# Shaping a nanobody against a small sulfur carrier

The nanobody covers a largely helical patch, flanked by loops, on the molybdopterin synthase sulfur carrier subunit from Bacteroidota. Every structure here is a computed prediction, and every statement about binding is inferred from those structures, with nothing measured.

Target sequence: MEVKVIAFGKVAEITGKEFSVTASDTDTLKEQLAVQFPQLADMKFAVALNKRVTEENRVLSNNDTVALMPPYSGG

Starting nanobody: QVQLQESGGGLVQAGGSLRLSCAASGNTSDIYYNGWYRQAPGKEREFVAGIGPTFILYADSVKGRFTISRDNAKNTVYLQMNSLKPEDTAVYYCAALLKYRSRTYWGQGTQVTVSS

Modelled complex:
């Protein structure tokens, strides 16, 4: 599944603000990003699927939007 | 602690092939992902290829020409580089990433030079 990724703050400084990723689920997406951008491997960041923050693995569909957000301080 | 050693670099003519190896030693049982990266003089290090249990990734610039693989029994990751171009000239680094993303280990690099 190809999804649009939008990154914010320090995450965007590493990955760029907008790009596409092909992944089946949010866990696989996070793993692929850590390999592609090793600086993320040591960083915590939040993931939102279609504007909803998710702590659990979620299946991705074509044209989903995934947001990558810096650590939880500030709201 | 994990140590990584790249080998297989060298000088090759455009259109040629090289196979890079990355041997891991030390506490290798926690390695979950491996990647290859490269850095040309005056440029930032860039992602080339990555491999994990459920995926293989390539940079667009190498798709169809490079193949990453790994042999877990030998704790070794390979990069087969075919149809090499002068722009592939760089120092190639391997990395090992642990399952929980708590630490990344890097090799010292191997030079690949592609002449026209």
């Amino acid at each position: 599944m190809e999804v649009k990724v939008i990154a914010f703050g320090k995450v965007a400084e590493i990955t760029g603000k907008e790009f596409s990723v092909t992944a089946s689920d949010t866990d696989t997406l996070k793993e692929q990003l850590a390999v592609q951008f090793p600086q993320l491997a040591d960083m915590k960041f939040a993931v939102a699927l279609n504007k909803r923050v998710t702590e659990e693995n979620r299946v991705l569909s074509n044209n989903d939007t995934v947001a990558l957000m810096p650590p939880y301080s500030g709201g | 602690q994990v140590q990584l050693q790249e080998s297989g670099g060298g000088l090759v003519q455009a259109g040629g092939s090289l196979r890079l190896s990355c041997a891991a030693s030390g506490n290798t049982s926690d390695i979950y992902y491996n990647g290859w990266y490269r850095q040309a003089p005056g440029k930032e290090r860039e992602f080339v290829a990555g491999i994990g249990p459920t995926f293989i990734l390539y940079a667009d610039s190498v798709k169809g020409r490079f193949t990453i693989s790994r042999d877990n029994a030998k704790n070794t990751v390979y990069l087969q580089m075919n149809s090499l171009k002068p722009e592939d000239t760089a120092v190639y680094y391997c990395a090992a990433l642990l399952k929980y993303r708590s630490r990344t280990y890097w090799g010292q690099g191997t030079q690949v030079t592609v002449s026209s």

Numbering runs sequentially along each chain, with no antibody scheme. At the outset, binder Y33, F47, F55 and L57 surround target E31, Q32, V35 and Q36. Binder Y37 hydrogen-bonds to the backbone of target V35 and, with binder W106, covers target P38.

Each round makes swaps in the binder and compares the result with the current lead, the best design so far.

## CDR2 and CDR3 along the helix

Round 1 combines I51→F, F55→N and T104→K. I51 has no lasting target contact, F55 lies against target E31, Q32 and V35, and T104 grazes target P38, A41 and D42. How does the trio fare?

Prediction: Affinity is far lower, and the binder cannot be reliably placed. Losing the F55 ring is a plausible cause, but the swaps cannot be separated.

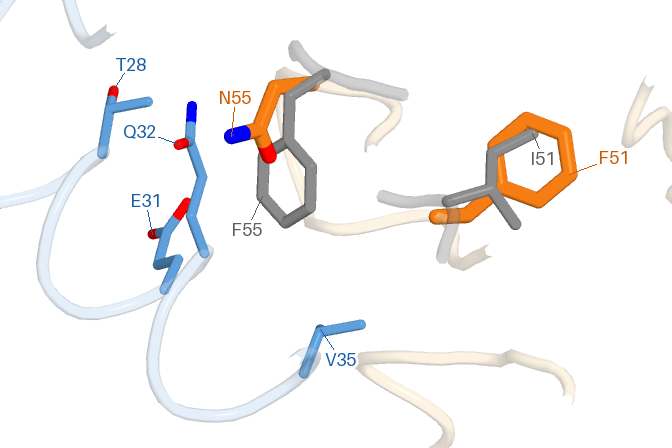
F55→N and I51→F are overlaid on the earlier pose near target T28, E31, Q32 and V35, with old side chains gray, new ones orange and target residues blue. Each close-up shows one of several predicted models, with close polar atoms joined by dashes; some don't hold up in repeat predictions, and the text doesn't count them.

Round 2 makes K99→L in CDR3, where the lysine has no consistent partner. What does leucine do?

Prediction: The swap is expected to enhance affinity, and this design becomes the current lead. L99 rests against target E31 and A34, probably burying the alanine's methyl group and the glutamate's carbon stem.

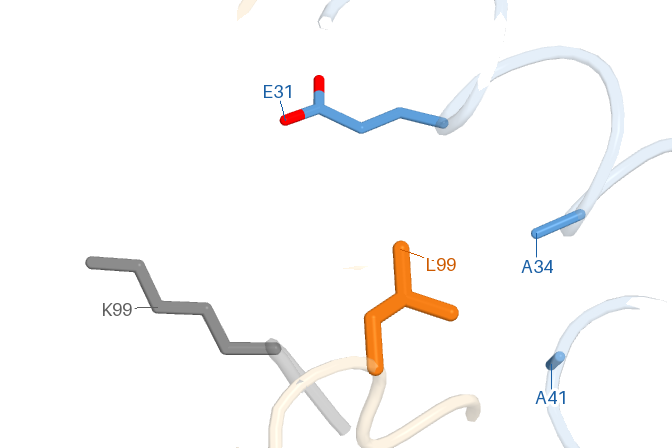
K99→L is shown with target E31, A34 and A41.

Round 3 tries L57→W, enlarging a CDR2 side chain that leans on target Q32. What comes of the extra bulk?

Prediction: The complex is strongly destabilized, with no dependable binding geometry. The rigid double ring may not fit where leucine does.

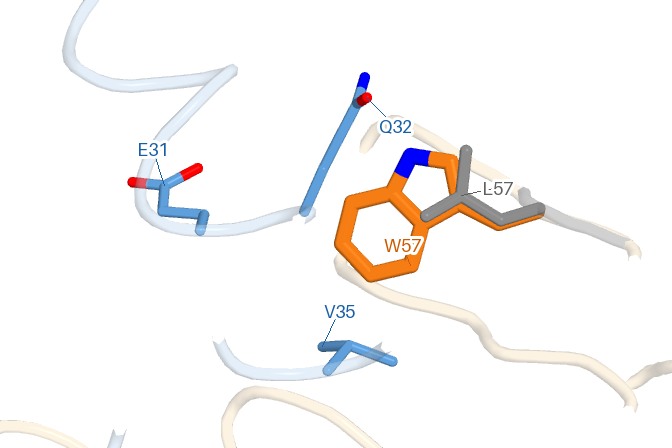
L57→W is overlaid on the earlier pose beside target E31, Q32 and V35.

## Around target E31, Q32 and V35

Round 4 makes Y33→D in CDR1. The tyrosine hydrogen-bonds to target E31 and lies against both E31 and V35. How does aspartate compare?

Prediction: Affinity is lower, so Y33 stays. D33 still meets V35 but brings a negative charge close to E31, which likely repels it. Binder L99 loses its contacts with target E31 and A34, while binder L97 gains target A34 and V35.

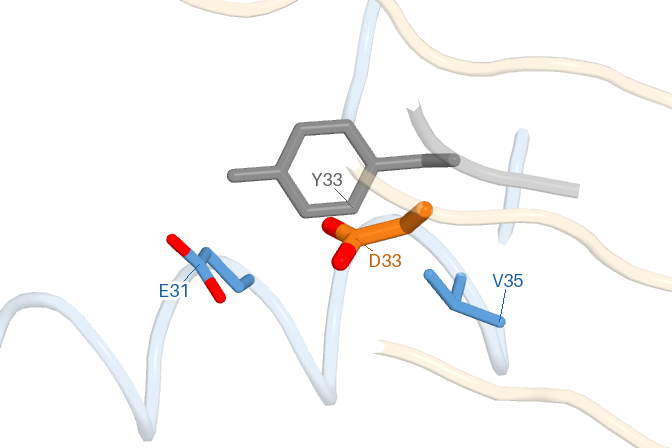
Y33→D appears next to target E31 and V35.

Round 5 joins Y33→H, L57→S and L97→M. Y33 touches target E31 and V35, L57 meets target Q32, and L97 covers target P38. What happens when all three change?

Prediction: The set is expected to reduce affinity sharply, leaving the binder's position uncertain. Histidine and serine offer less nonpolar surface, which may matter, though no single swap can be blamed.

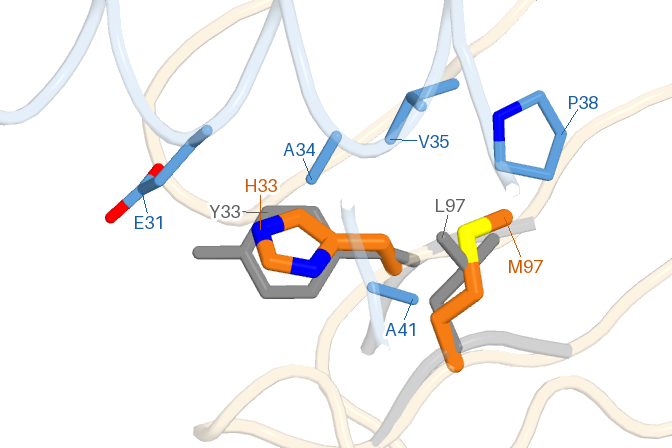
Y33→H and L97→M are drawn with target E31, A34, V35, P38 and A41.

Round 6 brings N34→T, G50→A and L97→G. Binder N34 and G50 only brush target V35, while L97 sits against target P38. Where does this leave the complex?

Prediction: It is greatly destabilized, and no convincing arrangement emerges. Glycine may leave a gap where leucine was, although either change near V35 could contribute.

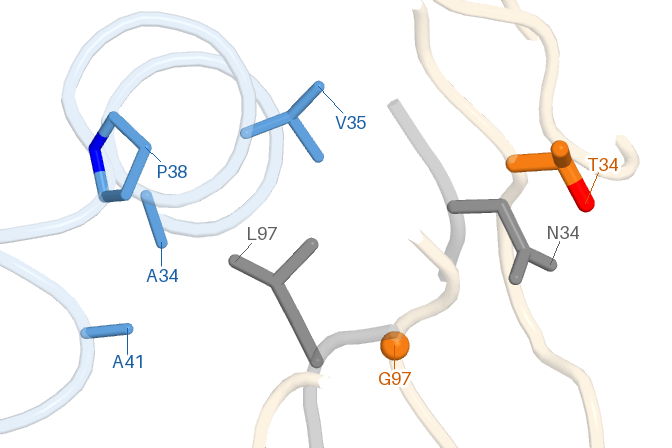
L97→G and N34→T are shown near target A34, V35, P38 and A41.

Round 7 pairs G50→P with L99→D. G50 skims target V35, and L99 contacts target E31 and A34. Which way does affinity move?

Prediction: It is much lower, with no trustworthy model of the complex. Aspartate could repel E31, and proline could distort the binder's strand.

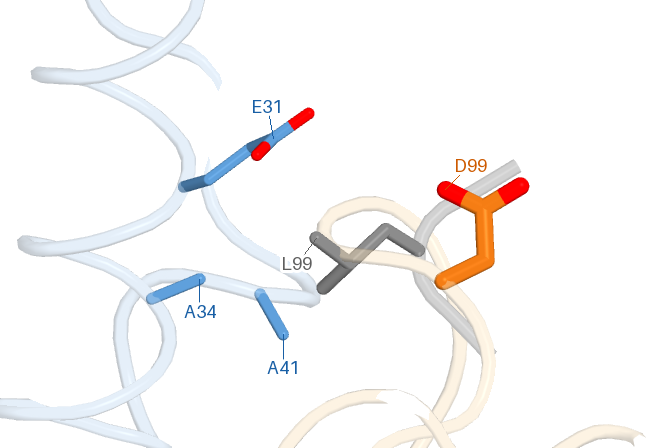
L99→D is drawn beside target E31, A34 and A41.

Round 8 makes L57→D alone, at the contact with target Q32. What does a small acid do there?

Prediction: It severely destabilizes the complex, and the binder finds no clear placement. Taken with the tryptophan result, this suggests the site prefers a medium-sized nonpolar side chain.

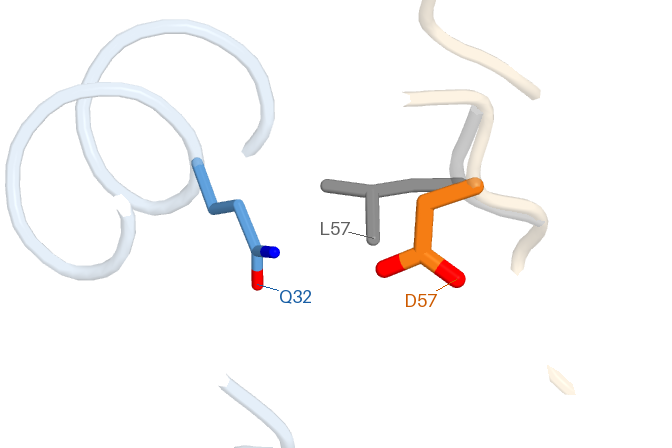
L57→D is overlaid on the earlier pose next to target Q32.

## The CDR3 flank and the helix face

Round 9 tests T104→G, removing a side chain that only grazes target P38, A41 and D42. How much does it matter?

Prediction: Expected affinity is greatly reduced, and the binding mode is unresolved. Such light contacts do not explain the loss. Perhaps a side chain that branches near the backbone helps CDR3 hold its shape.

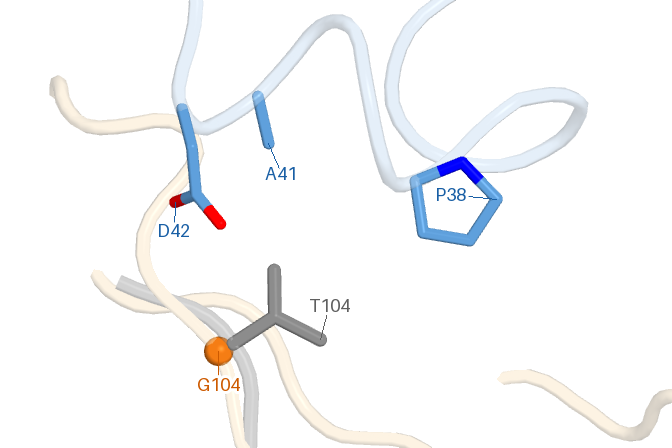
T104→G is overlaid on the earlier pose near target P38, A41 and D42.

Round 10 makes F55→Y, adding a hydroxyl to the ring that lies against target E31, Q32 and V35. What is its effect?

Prediction: Affinity is far lower. Y55 touches target T28 and Q32 but no longer E31 or V35. The hydroxyl may be costly to bury, shifting the ring off the nonpolar valine.

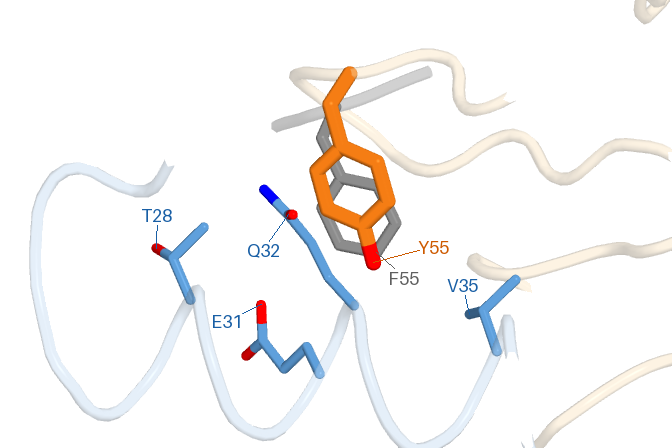
F55→Y is shown among target T28, E31, Q32 and V35.

Round 11 combines Y33→H, L57→K and L99→R. Y33 and L99 both touch target E31, with V35 and A34 as their respective other partners, and L57 meets target Q32. How is positive charge received near the glutamate?

Prediction: These swaps are expected to reduce affinity steeply, and the model cannot settle on a placement. Any attraction to E31 apparently fails to offset the disturbed packing.

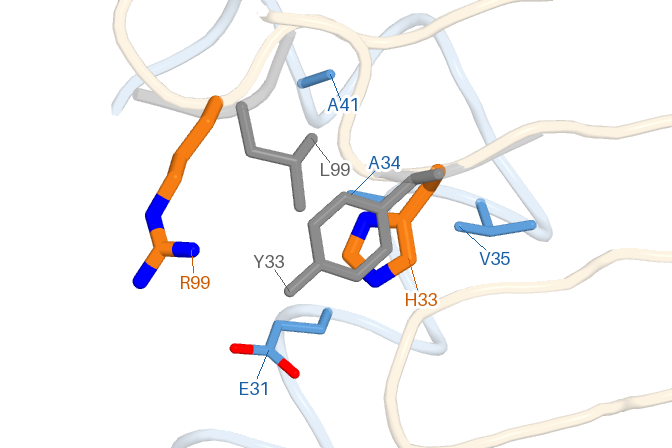
Y33→H and L99→R are overlaid on the earlier pose by target E31, A34, V35 and A41.

Round 12 groups F55→Y, L97→W and S102→H. F55 covers target E31, Q32 and V35, L97 meets target P38, and S102 brushes target A41 and D42. What do three new rings do?

Prediction: They strongly destabilize the complex, whose geometry becomes doubtful. F55→Y was already costly alone, so little can be said about the other two. The current lead still carries only K99→L.

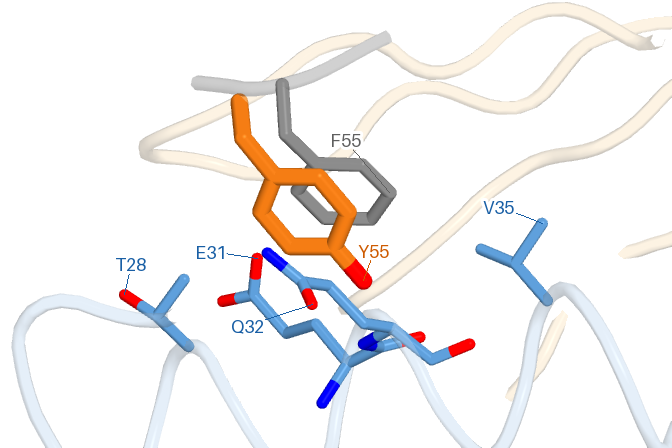
F55→Y appears with target T28, E31, Q32 and V35.

## The rim and the center

Round 13 introduces T54→R and S102→R. T54 lightly touches target T28, and S102 skims target A41 and D42. How do long cations fare at these edges?

Prediction: Affinity is higher, and both swaps enter the current lead. R54 forms a salt bridge with target D25 and a hydrogen bond to target T28. R102 lies against target K44 despite their like charges. R54's polar contacts seem the likelier explanation, but neither swap is tested alone.

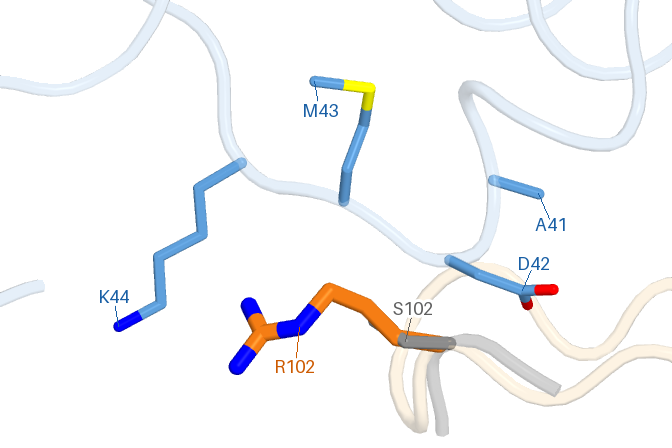
S102→R is drawn with target A41, D42, M43 and K44.

Round 14 makes I56→T at a CDR2 position with no persistent target contact. Does polarity matter here?

Prediction: Affinity is essentially unchanged, and I56 stays. T56 also finds no regular partner, probably because this position faces away from the target.

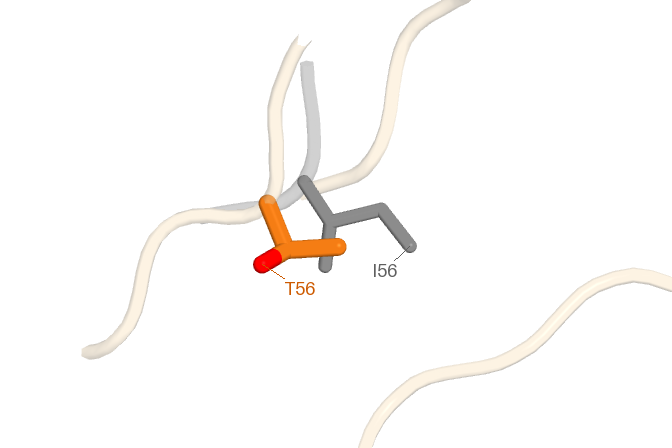
I56→T is shown with no target residue near enough to draw.

Round 15 tries F55→Q, replacing the ring that meets target E31, Q32 and V35. How does a flexible amide compare?

Prediction: The swap is expected to reduce affinity drastically, and no reliable complex is modelled. Like the tyrosine result, this points to a need for a wholly nonpolar side chain.

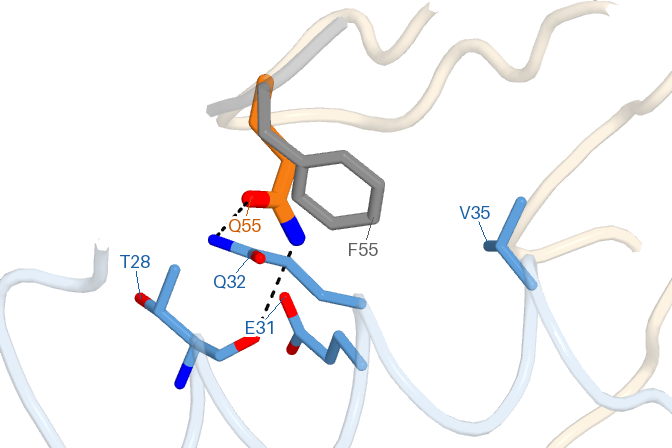
F55→Q is shown near target T28, E31, Q32 and V35.

Round 16 combines Y33→I, R103→V and T104→V. Y33 hydrogen-bonds to target E31 and touches V35, R103 grazes target D42, and T104 brushes target A41 and D42. What do three branched hydrocarbons bring?

Prediction: Together they stabilize the complex, and all are kept. I33 contacts E31 and V35 without the hydrogen bond. V103 skims target A41, V104 skims target P38 and A41, and binder L97 gains target A34 and A41. Closer nonpolar packing may be responsible, though the credit cannot be divided.

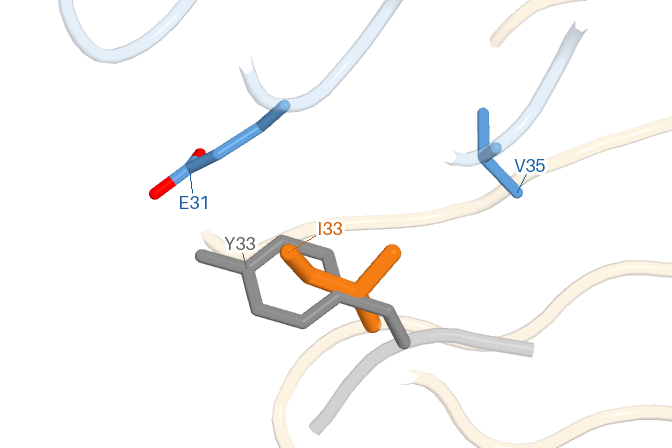
Y33→I is drawn beside target E31 and V35.

## The whole interface

The best design carries Y33→I, T54→R, K99→L, S102→R, R103→V and T104→V. Its predicted affinity is far higher than the starting nanobody's, and its interface is modelled with confidence.

Final nanobody: QVQLQESGGGLVQAGGSLRLSCAASGNTSDIYINGWYRQAPGKEREFVAGIGPRFILYADSVKGRFTISRDNAKNTVYLQMNSLKPEDTAVYYCAALLLYRRVVYWGQGTQVTVSS

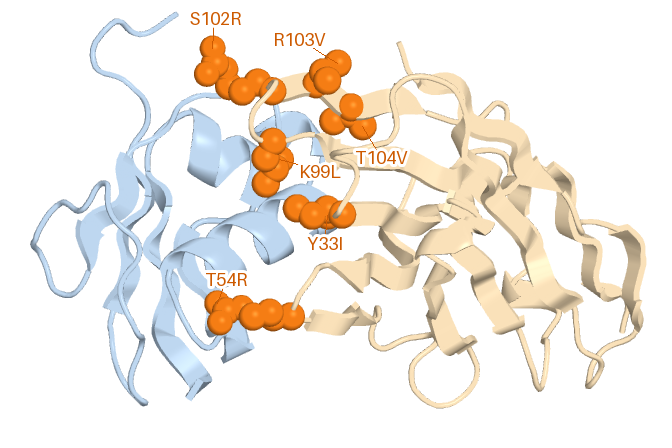
The final complex shows the target in pale blue, the binder in pale orange and the changed side chains as orange spheres.

The predictions favor nonpolar cover for the target's helical face. Binder I33 and F55 meet target E31 and V35, binder L97 and L99 cover target A34 and A41, and binder L57 now reaches target Q36. Phenylalanine at 55 and leucine at 57 and 99 outrank the alternatives tried alone. Framework Y37, F47 and W106, never varied, complete the contact with target V35, Q36 and P38.

At the rim, the favored design pairs binder R54 with target D25 and T28 and keeps a branched side chain at 104. Binder position 56 appears tolerant. The predictions argue against an acid at binder 33 beside target E31, polar groups at 55, tryptophan or aspartate at 57, and glycine at 104.